# A nanobody against a DUF3108 domain

A phenylalanine projected from a helix of the target, a DUF3108 domain-containing protein from an unclassified Psychrosphaera. Beside it lay a largely hydrophobic sheet bordered by charged residues. All structures and outcomes described here were predicted by a model and remain unverified by experiment.

Target sequence: MQANTYDPLLVFEILRLNLSSKNFDTSYQVYDDAKIKDYLFVNEGTEVISTNVSEPECVKVTRVRKNSTRKTTFWFSEKYNFVPVKVLQKKDGDEVATMIIDSIELK

Starting nanobody: EVQLVESGGGLVQAGGSLRLSCVASGITSSLFFMAWYRQPPGNERDWVATIFGSSTAYADSVKGRFTVSRDNAKNTLYLQMNSLEPEDTATYYCWDILREIWGQGTLVTVSS

Predicted starting complex, target first:
């Protein structure tokens, strides 16, 4: 097992730890479903997201794929310990799914 | 390869309860970032609930009535639906956000 191979949970924990520092790896090898996969991320900066409960400033991070036009964008909220408050999926530049969280429970 | 299969839908009277299951098949170890969506007849899919690690979030229309939970030992995501209303009638889908896969859906019909 390679020293730099992560499971999906660990990848998102590493991203959370590094988001405030603006210094995070853009590529992770992830052991998922008995396969090693590349997770590629692009930091797109910050923006404020309006939700039903708040307007948190978020870090916008997009997961891209080498051989696909599918992109998934996550808005991580520092106010909520970097829990994503918005997720947007696009294909061929078109929105195919959107989630905006109406409320957040942290434990 | 991971697949998601929803079950537990059916016909129920208003005020009743149902528990939906979403079983992930494969050898993955975690359902870390999962969501429930629903598609009412003739409409697009609407967000219902999300679980991210130990944190949960709900759409306003279901808050206080629905509870999302996870049993990692069974690779299963649950949606407990209480105090069901006719407006809850929809096909319910689970979504594995990290793996970007959807289930095939399970139909819930709430009669008055």
């Amino acid at each position: 097992m390679q020293a730099n191979t992560y499971d999906p949970l660990l990848v998102f924990e590493i991203l959370r730890l590094n988001l405030s520092s603006k210094n995070f790896d853009t590529s992770y090898q992830v052991y998922d479903d008995a396969k090693i996969k590349d997770y590629l991320f692009v930091n797109e900066g910050t923006e404020v997201i309006s939700t039903n409960v708040s307007e948190p400033e978020c870090v916008k991070v997009t997961r891209v794929r080498k051989n696909s036009t599918r992109k998934t964008t996550f808005w991580f909220s520092e106010k909520y310990n970097f829990v994503p408050v918005k997720v947007l999926q696009k294909k061929d530049g078109d929105e195919v799914a959107t989630m905006i969280i109406d409320s957040i429970e942290l434990k | 390869e991971v697949q998601l299969v929803e079950s537990g839908g059916g016909l129920v009277q208003a005020g009743g309860s149902l528990r939906l299951s979403c079983v992930a098949s494969g050898i993955t170890s975690s359902l870390f970032f999962m969501a429930w969506y629903r598609q009412p007849p003739g409409n697009e899919r609407d967000w219902v609930a999300t679980i991210f690690g130990s944190s949960t979030a709900y759409a306003d229309s279901v808050k206080g009535r629905f509870t999302v939970s996870r049993d990692n030992a069974k690779n299963t995501l649950y949606l407990q639906m209480n105090s069901l209303e006719p407006e809850d009638t929809a096909t319910y889908y689970c979504w594995d956000i990290l793996r970007e896969i959807w289930g095939q859906g399970t139909l819930v019909t709430v009669s008055s």

Numbering is sequential along each chain, without antibody conventions. Each mutant was built from, and compared with, the parent sequence, meaning the best design up to that point.

## The hydrophobic face and its rim

The F33V, T50A, F52W, L98I mutant looked like a worse binder than the parent sequence in the prediction. Binder F33 had rested on target F74, P84 and V87, T50 on target M99, and F52 on target R16, V83 and P84. Binder L98 had touched target F12. The mutant could not be placed reliably, so no single change could be blamed.

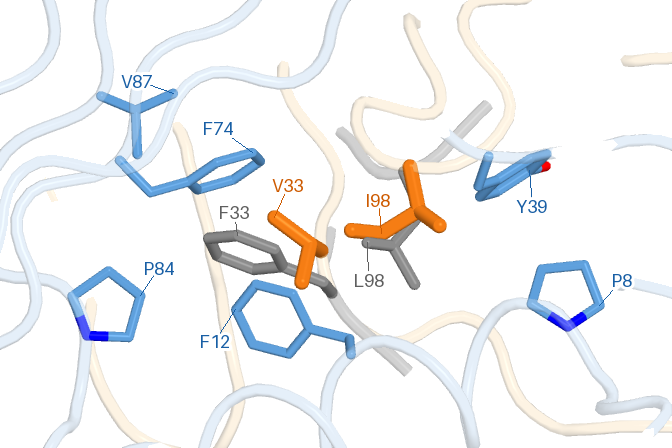
Binder changes L98I and F33V near target F12, F74 and V87, with old side chains gray, new ones orange and target residues blue. In every panel, a dashed line is a polar contact in that particular model; some don't hold up in repeat predictions, and the text doesn't count them.

In silico, the affinity of the F32N, S54G mutant declined. Binder F32, in CDR1, had covered target L9 and F12, whereas S54 only grazed target K107. No dependable pose emerged, perhaps because polar asparagine suited the hydrophobic helix poorly.

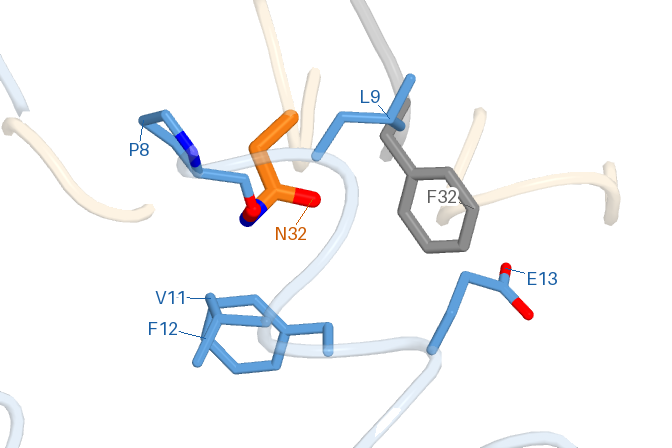
Binder change F32N beside target L9 and F12.

The S54Q, I97M, L98M, E100Q mutant was predicted to bind worse and had no settled pose. In CDR3, I97 had contacted target F74, and E100 had formed a salt bridge with target R65. Neutral glutamine could not supply that charge, although the other changes may also have mattered.

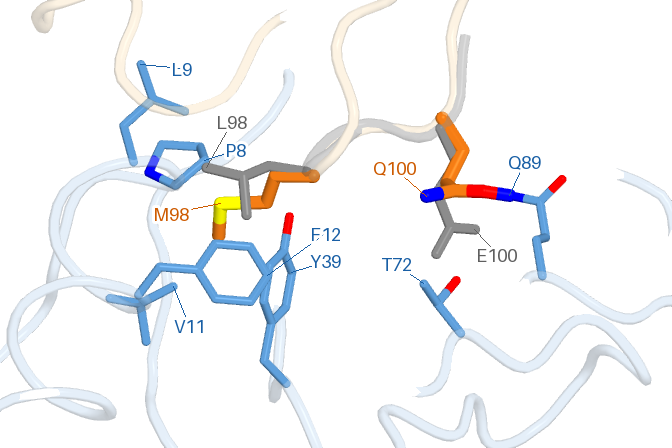
Binder changes E100Q and L98M with target F12, Y39, T72 and Q89.

A57Q brought no change in predicted binding. Both side chains at this CDR2 position lay against target I101, suggesting room for a longer, polar residue. New contacts elsewhere, including binder W95 with target Q89, gave no net benefit, and the parent sequence stayed.

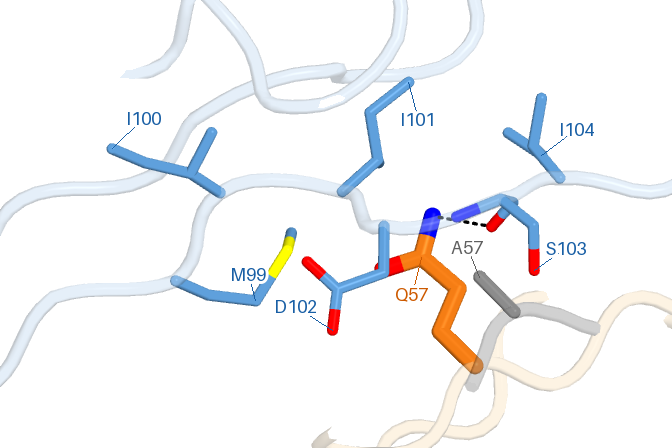
Binder change A57Q near target I101 and D102.

The A35M, A57T, R99Y, E100D mutant looked like a better binder in the model and became the parent sequence. Binder M35 reached target V87 and M99, where alanine had made no steady contact, and T57 stayed against target I101. Binder Y99 gave up arginine's salt bridge to target D32 and made only glancing contacts.

Binder D100 paired with both target R65 and R70, and hydrogen-bonded to target Q89 instead of T72. The shorter acid may have sat better between the arginines, but its contribution was not isolated.

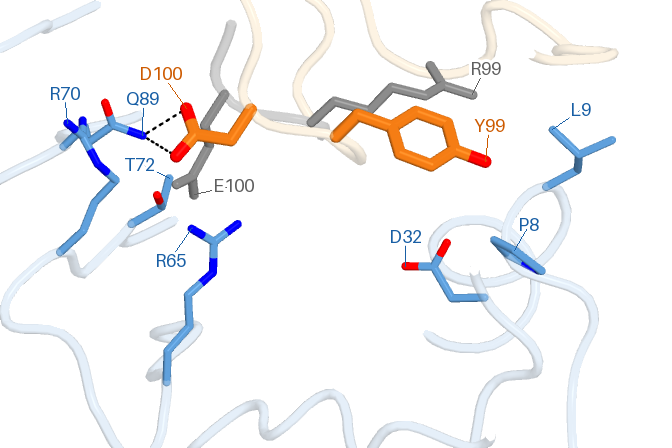
Binder changes E100D and R99Y with target D32, R65, R70 and Q89.

## CDR2 and the neighboring helix

The computed affinity of the S30I, F52W mutant fell below that of the parent sequence. Binder I30 lost serine's faint contact with target L9. Binder W52 kept target R16 and P84 and gained V83, but lost F12 and F76, while binder F32 also left target F12. The larger ring may have crowded this part of the interface.

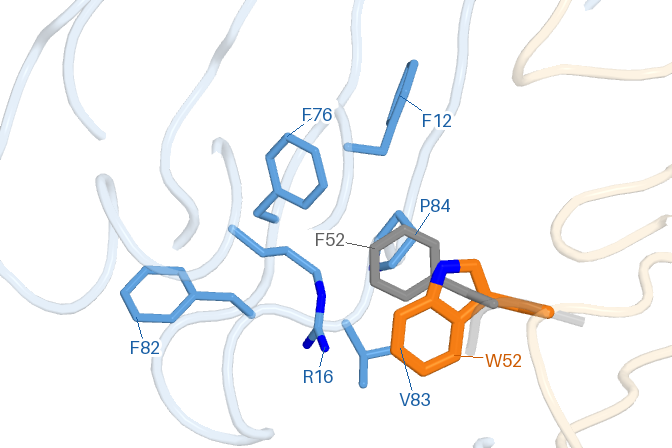
Binder change F52W among target F12, R16, F76 and P84.

With F52L, the interface was predicted to bind better, and the change was carried forward. Leucine exchanged the ring's contacts with target F12, R16, F76 and P84 for target I104 and L106. Binder F32 regained target L9, and binder F33 settled on target V87. A smaller hydrophobic side chain apparently let the neighboring residues fit better.

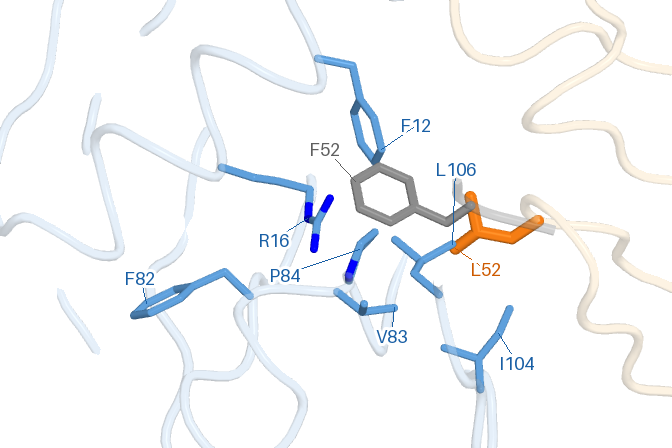
Binder change F52L with target F12, P84, I104 and L106.

S55E was a large regression in predicted binding, with no trustworthy pose. In CDR2, serine had touched target I104 and hydrogen-bonded to the backbone of target E105. Glutamate lacked the hydroxyl donor and probably brought a negative charge close to that acidic residue.

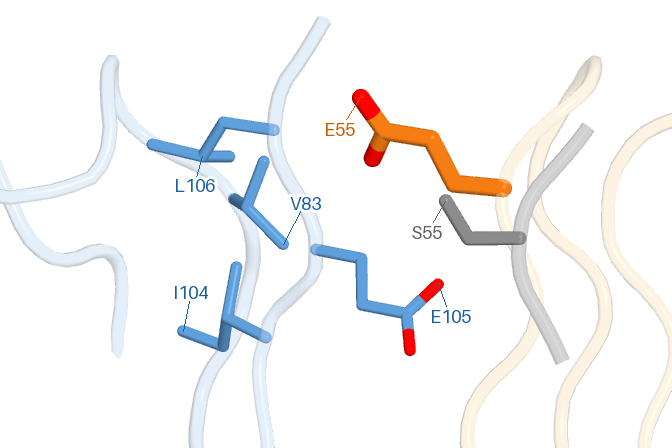
Binder change S55E beside target I104 and E105.

The S30Y, F32Q, L52N, L98D mutant looked like a far worse binder in the model and could not be positioned with confidence. Binder F32, L52 and L98 had together covered target P8, L9, F12, I104 and L106. Making all three polar or charged plausibly removed much of the hydrophobic contact.

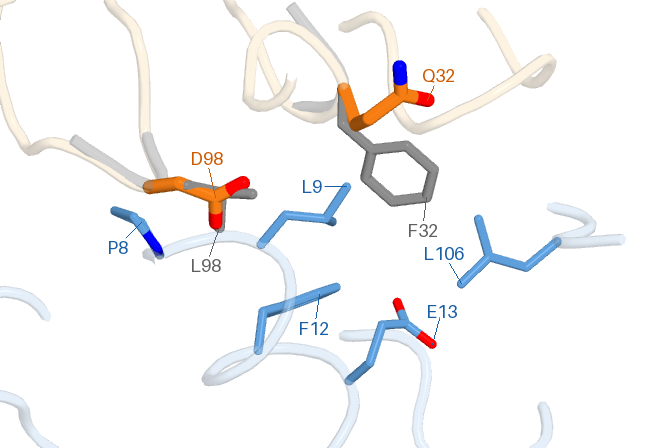
Binder changes L98D and F32Q near target P8, L9 and F12, with the mutant laid onto the parent's pose.

In silico, F32Y lowered affinity. Phenylalanine had touched target L9, F12 and L106, but tyrosine kept only L9, and binder S55 lost target I104. The added hydroxyl seemed ill suited to these nonpolar surroundings.

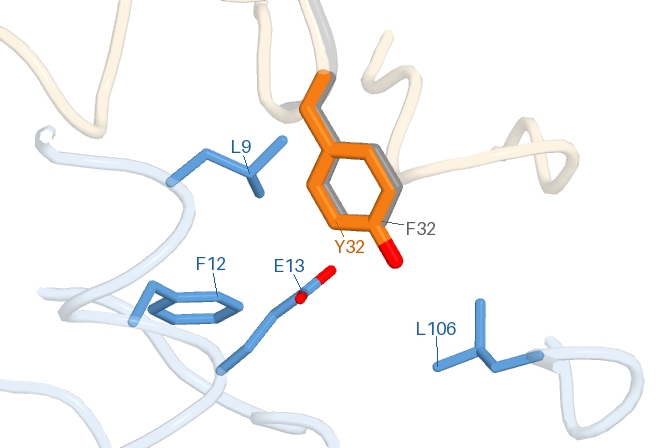
Binder change F32Y with target L9, F12 and L106.

## The polar contacts

The L52K, S54N, L98I, D100N mutant was expected to bind far worse and yielded no reliable complex. It put a charge at binder position 52, which had faced target I104 and L106, and neutralized the acid that had paired with target R65 and R70. Either could have hurt, as could reshaping binder L98 against the helix. Binder S54 had made no steady contact.

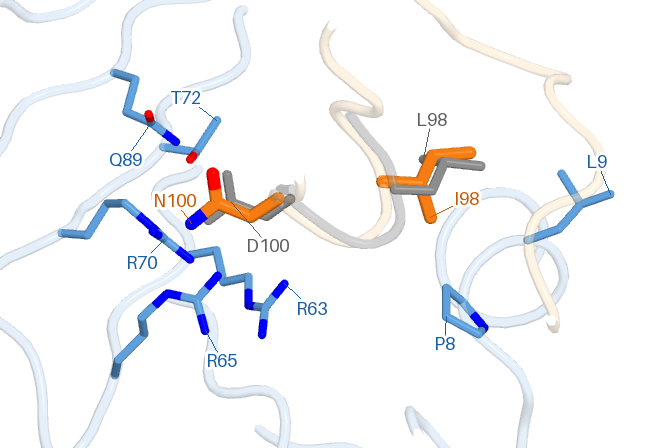
Binder changes D100N and L98I with target L9, R65, R70 and Q89, with the mutant laid onto the parent's pose.

The M35A, S55E mutant marked a steep drop in modelled binding, and its pose was uncertain. It shortened the side chain facing target V87 and M99 and removed the hydroxyl bonded to target E105. Since S55E alone had caused a large decline, the result said little about M35A.

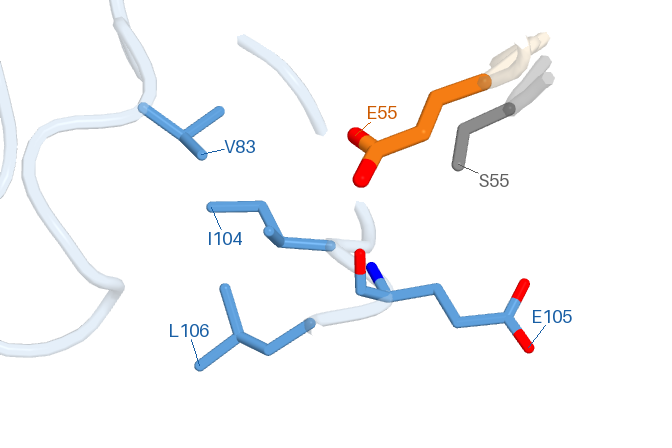
Binder change S55E near target I104, E105 and L106.

The F32Y, S55E mutant looked like a much poorer binder in the prediction. Binder Y32 only brushed target L9 and E13. Binder E55 lacked serine's bond to the target E105 backbone and merely grazed target K107, while binder F33 lost target V87. These losses agreed with the declines predicted for each change alone.

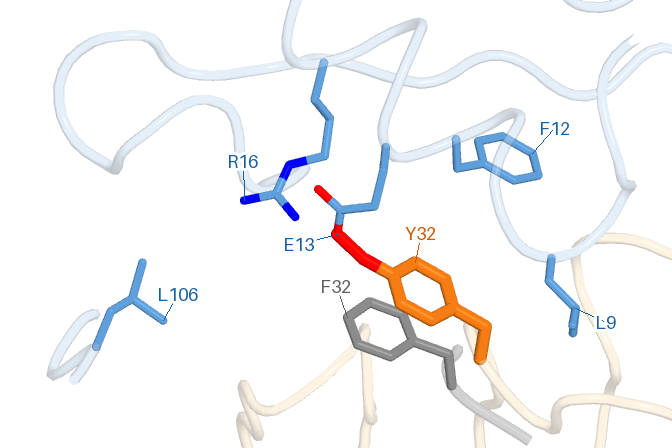
Binder change F32Y beside target L9, F12 and E13.

## The center of the sheet

Computed affinity declined sharply for the T50Y, L98M mutant. Binder T50 had only skimmed target M99 and I101, whereas Y50 lay on M99 and hydrogen-bonded to the target P84 backbone. Binder M98 kept target F12 but traded P8 and L9 for V11, Y39 and a backbone bond to R63. Despite these new contacts, binder F33 and M35 both lost target V87, suggesting that the altered side chains disturbed the central packing.

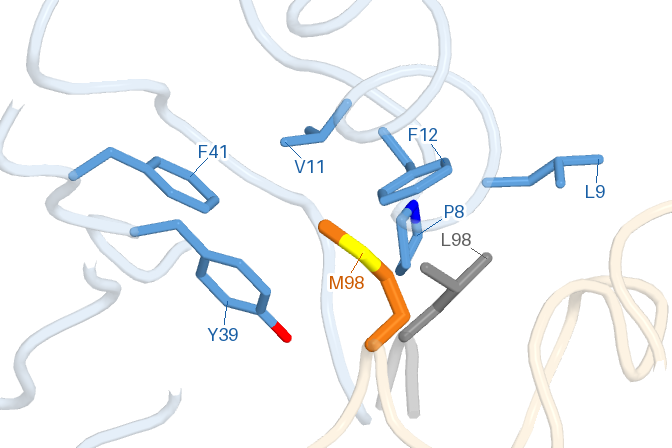
Binder change L98M among target P8, L9, V11, F12 and Y39.

The S30D, M35A mutant was predicted to bind far worse, without a credible pose. Binder S30 had only grazed target L9, while M35 had lain on target V87 and M99. Repulsion between the new aspartate and nearby target E13 was conceivable, but the contacts did not establish a cause.

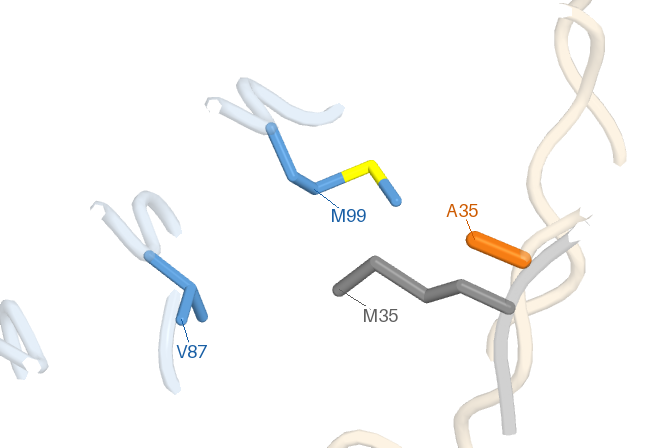
Binder change M35A over target V87 and M99.

The M35A, I97V mutant was an improvement in predicted binding and was retained. Binder A35 lost target V87 but kept M99, and V97 preserved isoleucine's contact with target F74. Binder F33, T50 and W95 all gained packing against target M99, although S55 lost target I104. Two smaller side chains may have let the surfaces close together, but neither change was tested alone.

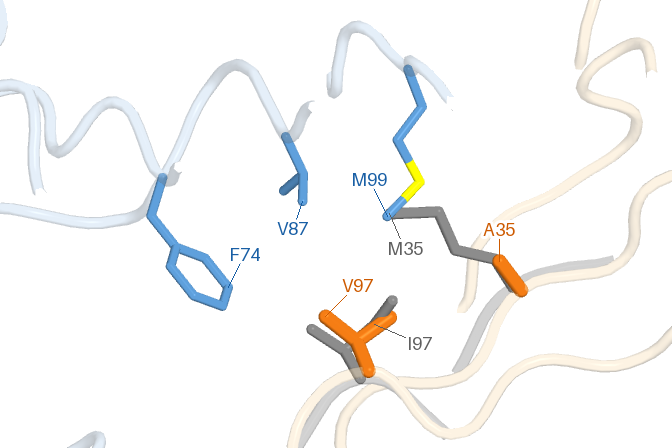
Binder changes M35A and I97V with target F74, V87 and M99.

## What the target favored

This mutant was the best overall, with a confidently modelled interface and far better predicted binding than the start. It carried F52L, A57T, I97V, R99Y and E100D, and position 35 had returned to alanine.

Final nanobody: EVQLVESGGGLVQAGGSLRLSCVASGITSSLFFMAWYRQPPGNERDWVATILGSSTTYADSVKGRFTVSRDNAKNTLYLQMNSLEPEDTATYYCWDVLYDIWGQGTLVTVSS

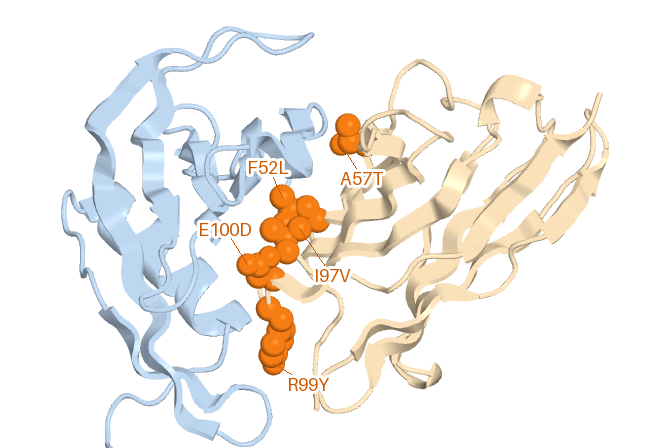
The final complex, with the target pale blue, the binder pale orange and side chains differing from the start as orange spheres.

The predictions favored hydrophobic cover for target L9 and F12, supplied by binder F32 and L98, with phenylalanine preferred to tyrosine at position 32. On the sheet, binder F33 spanned target F74, V87 and M99, flanked by compact A35, T50 and V97 and supported by framework Y37, W47 and W95. Leucine suited binder position 52 better than phenylalanine, while position 57 tolerated several side chains.

At the edges, the predictions favored binder S55 against the target E105 backbone and an acid at binder position 100, aspartate in the best design, facing target R65 and R70. The clearest changes to avoid were S55E and F32Y. Added bulk at binder positions 50 or 52, polar replacements at 52 or 98, and loss of the acid at 100 also accompanied poorer predictions, though only alongside other changes.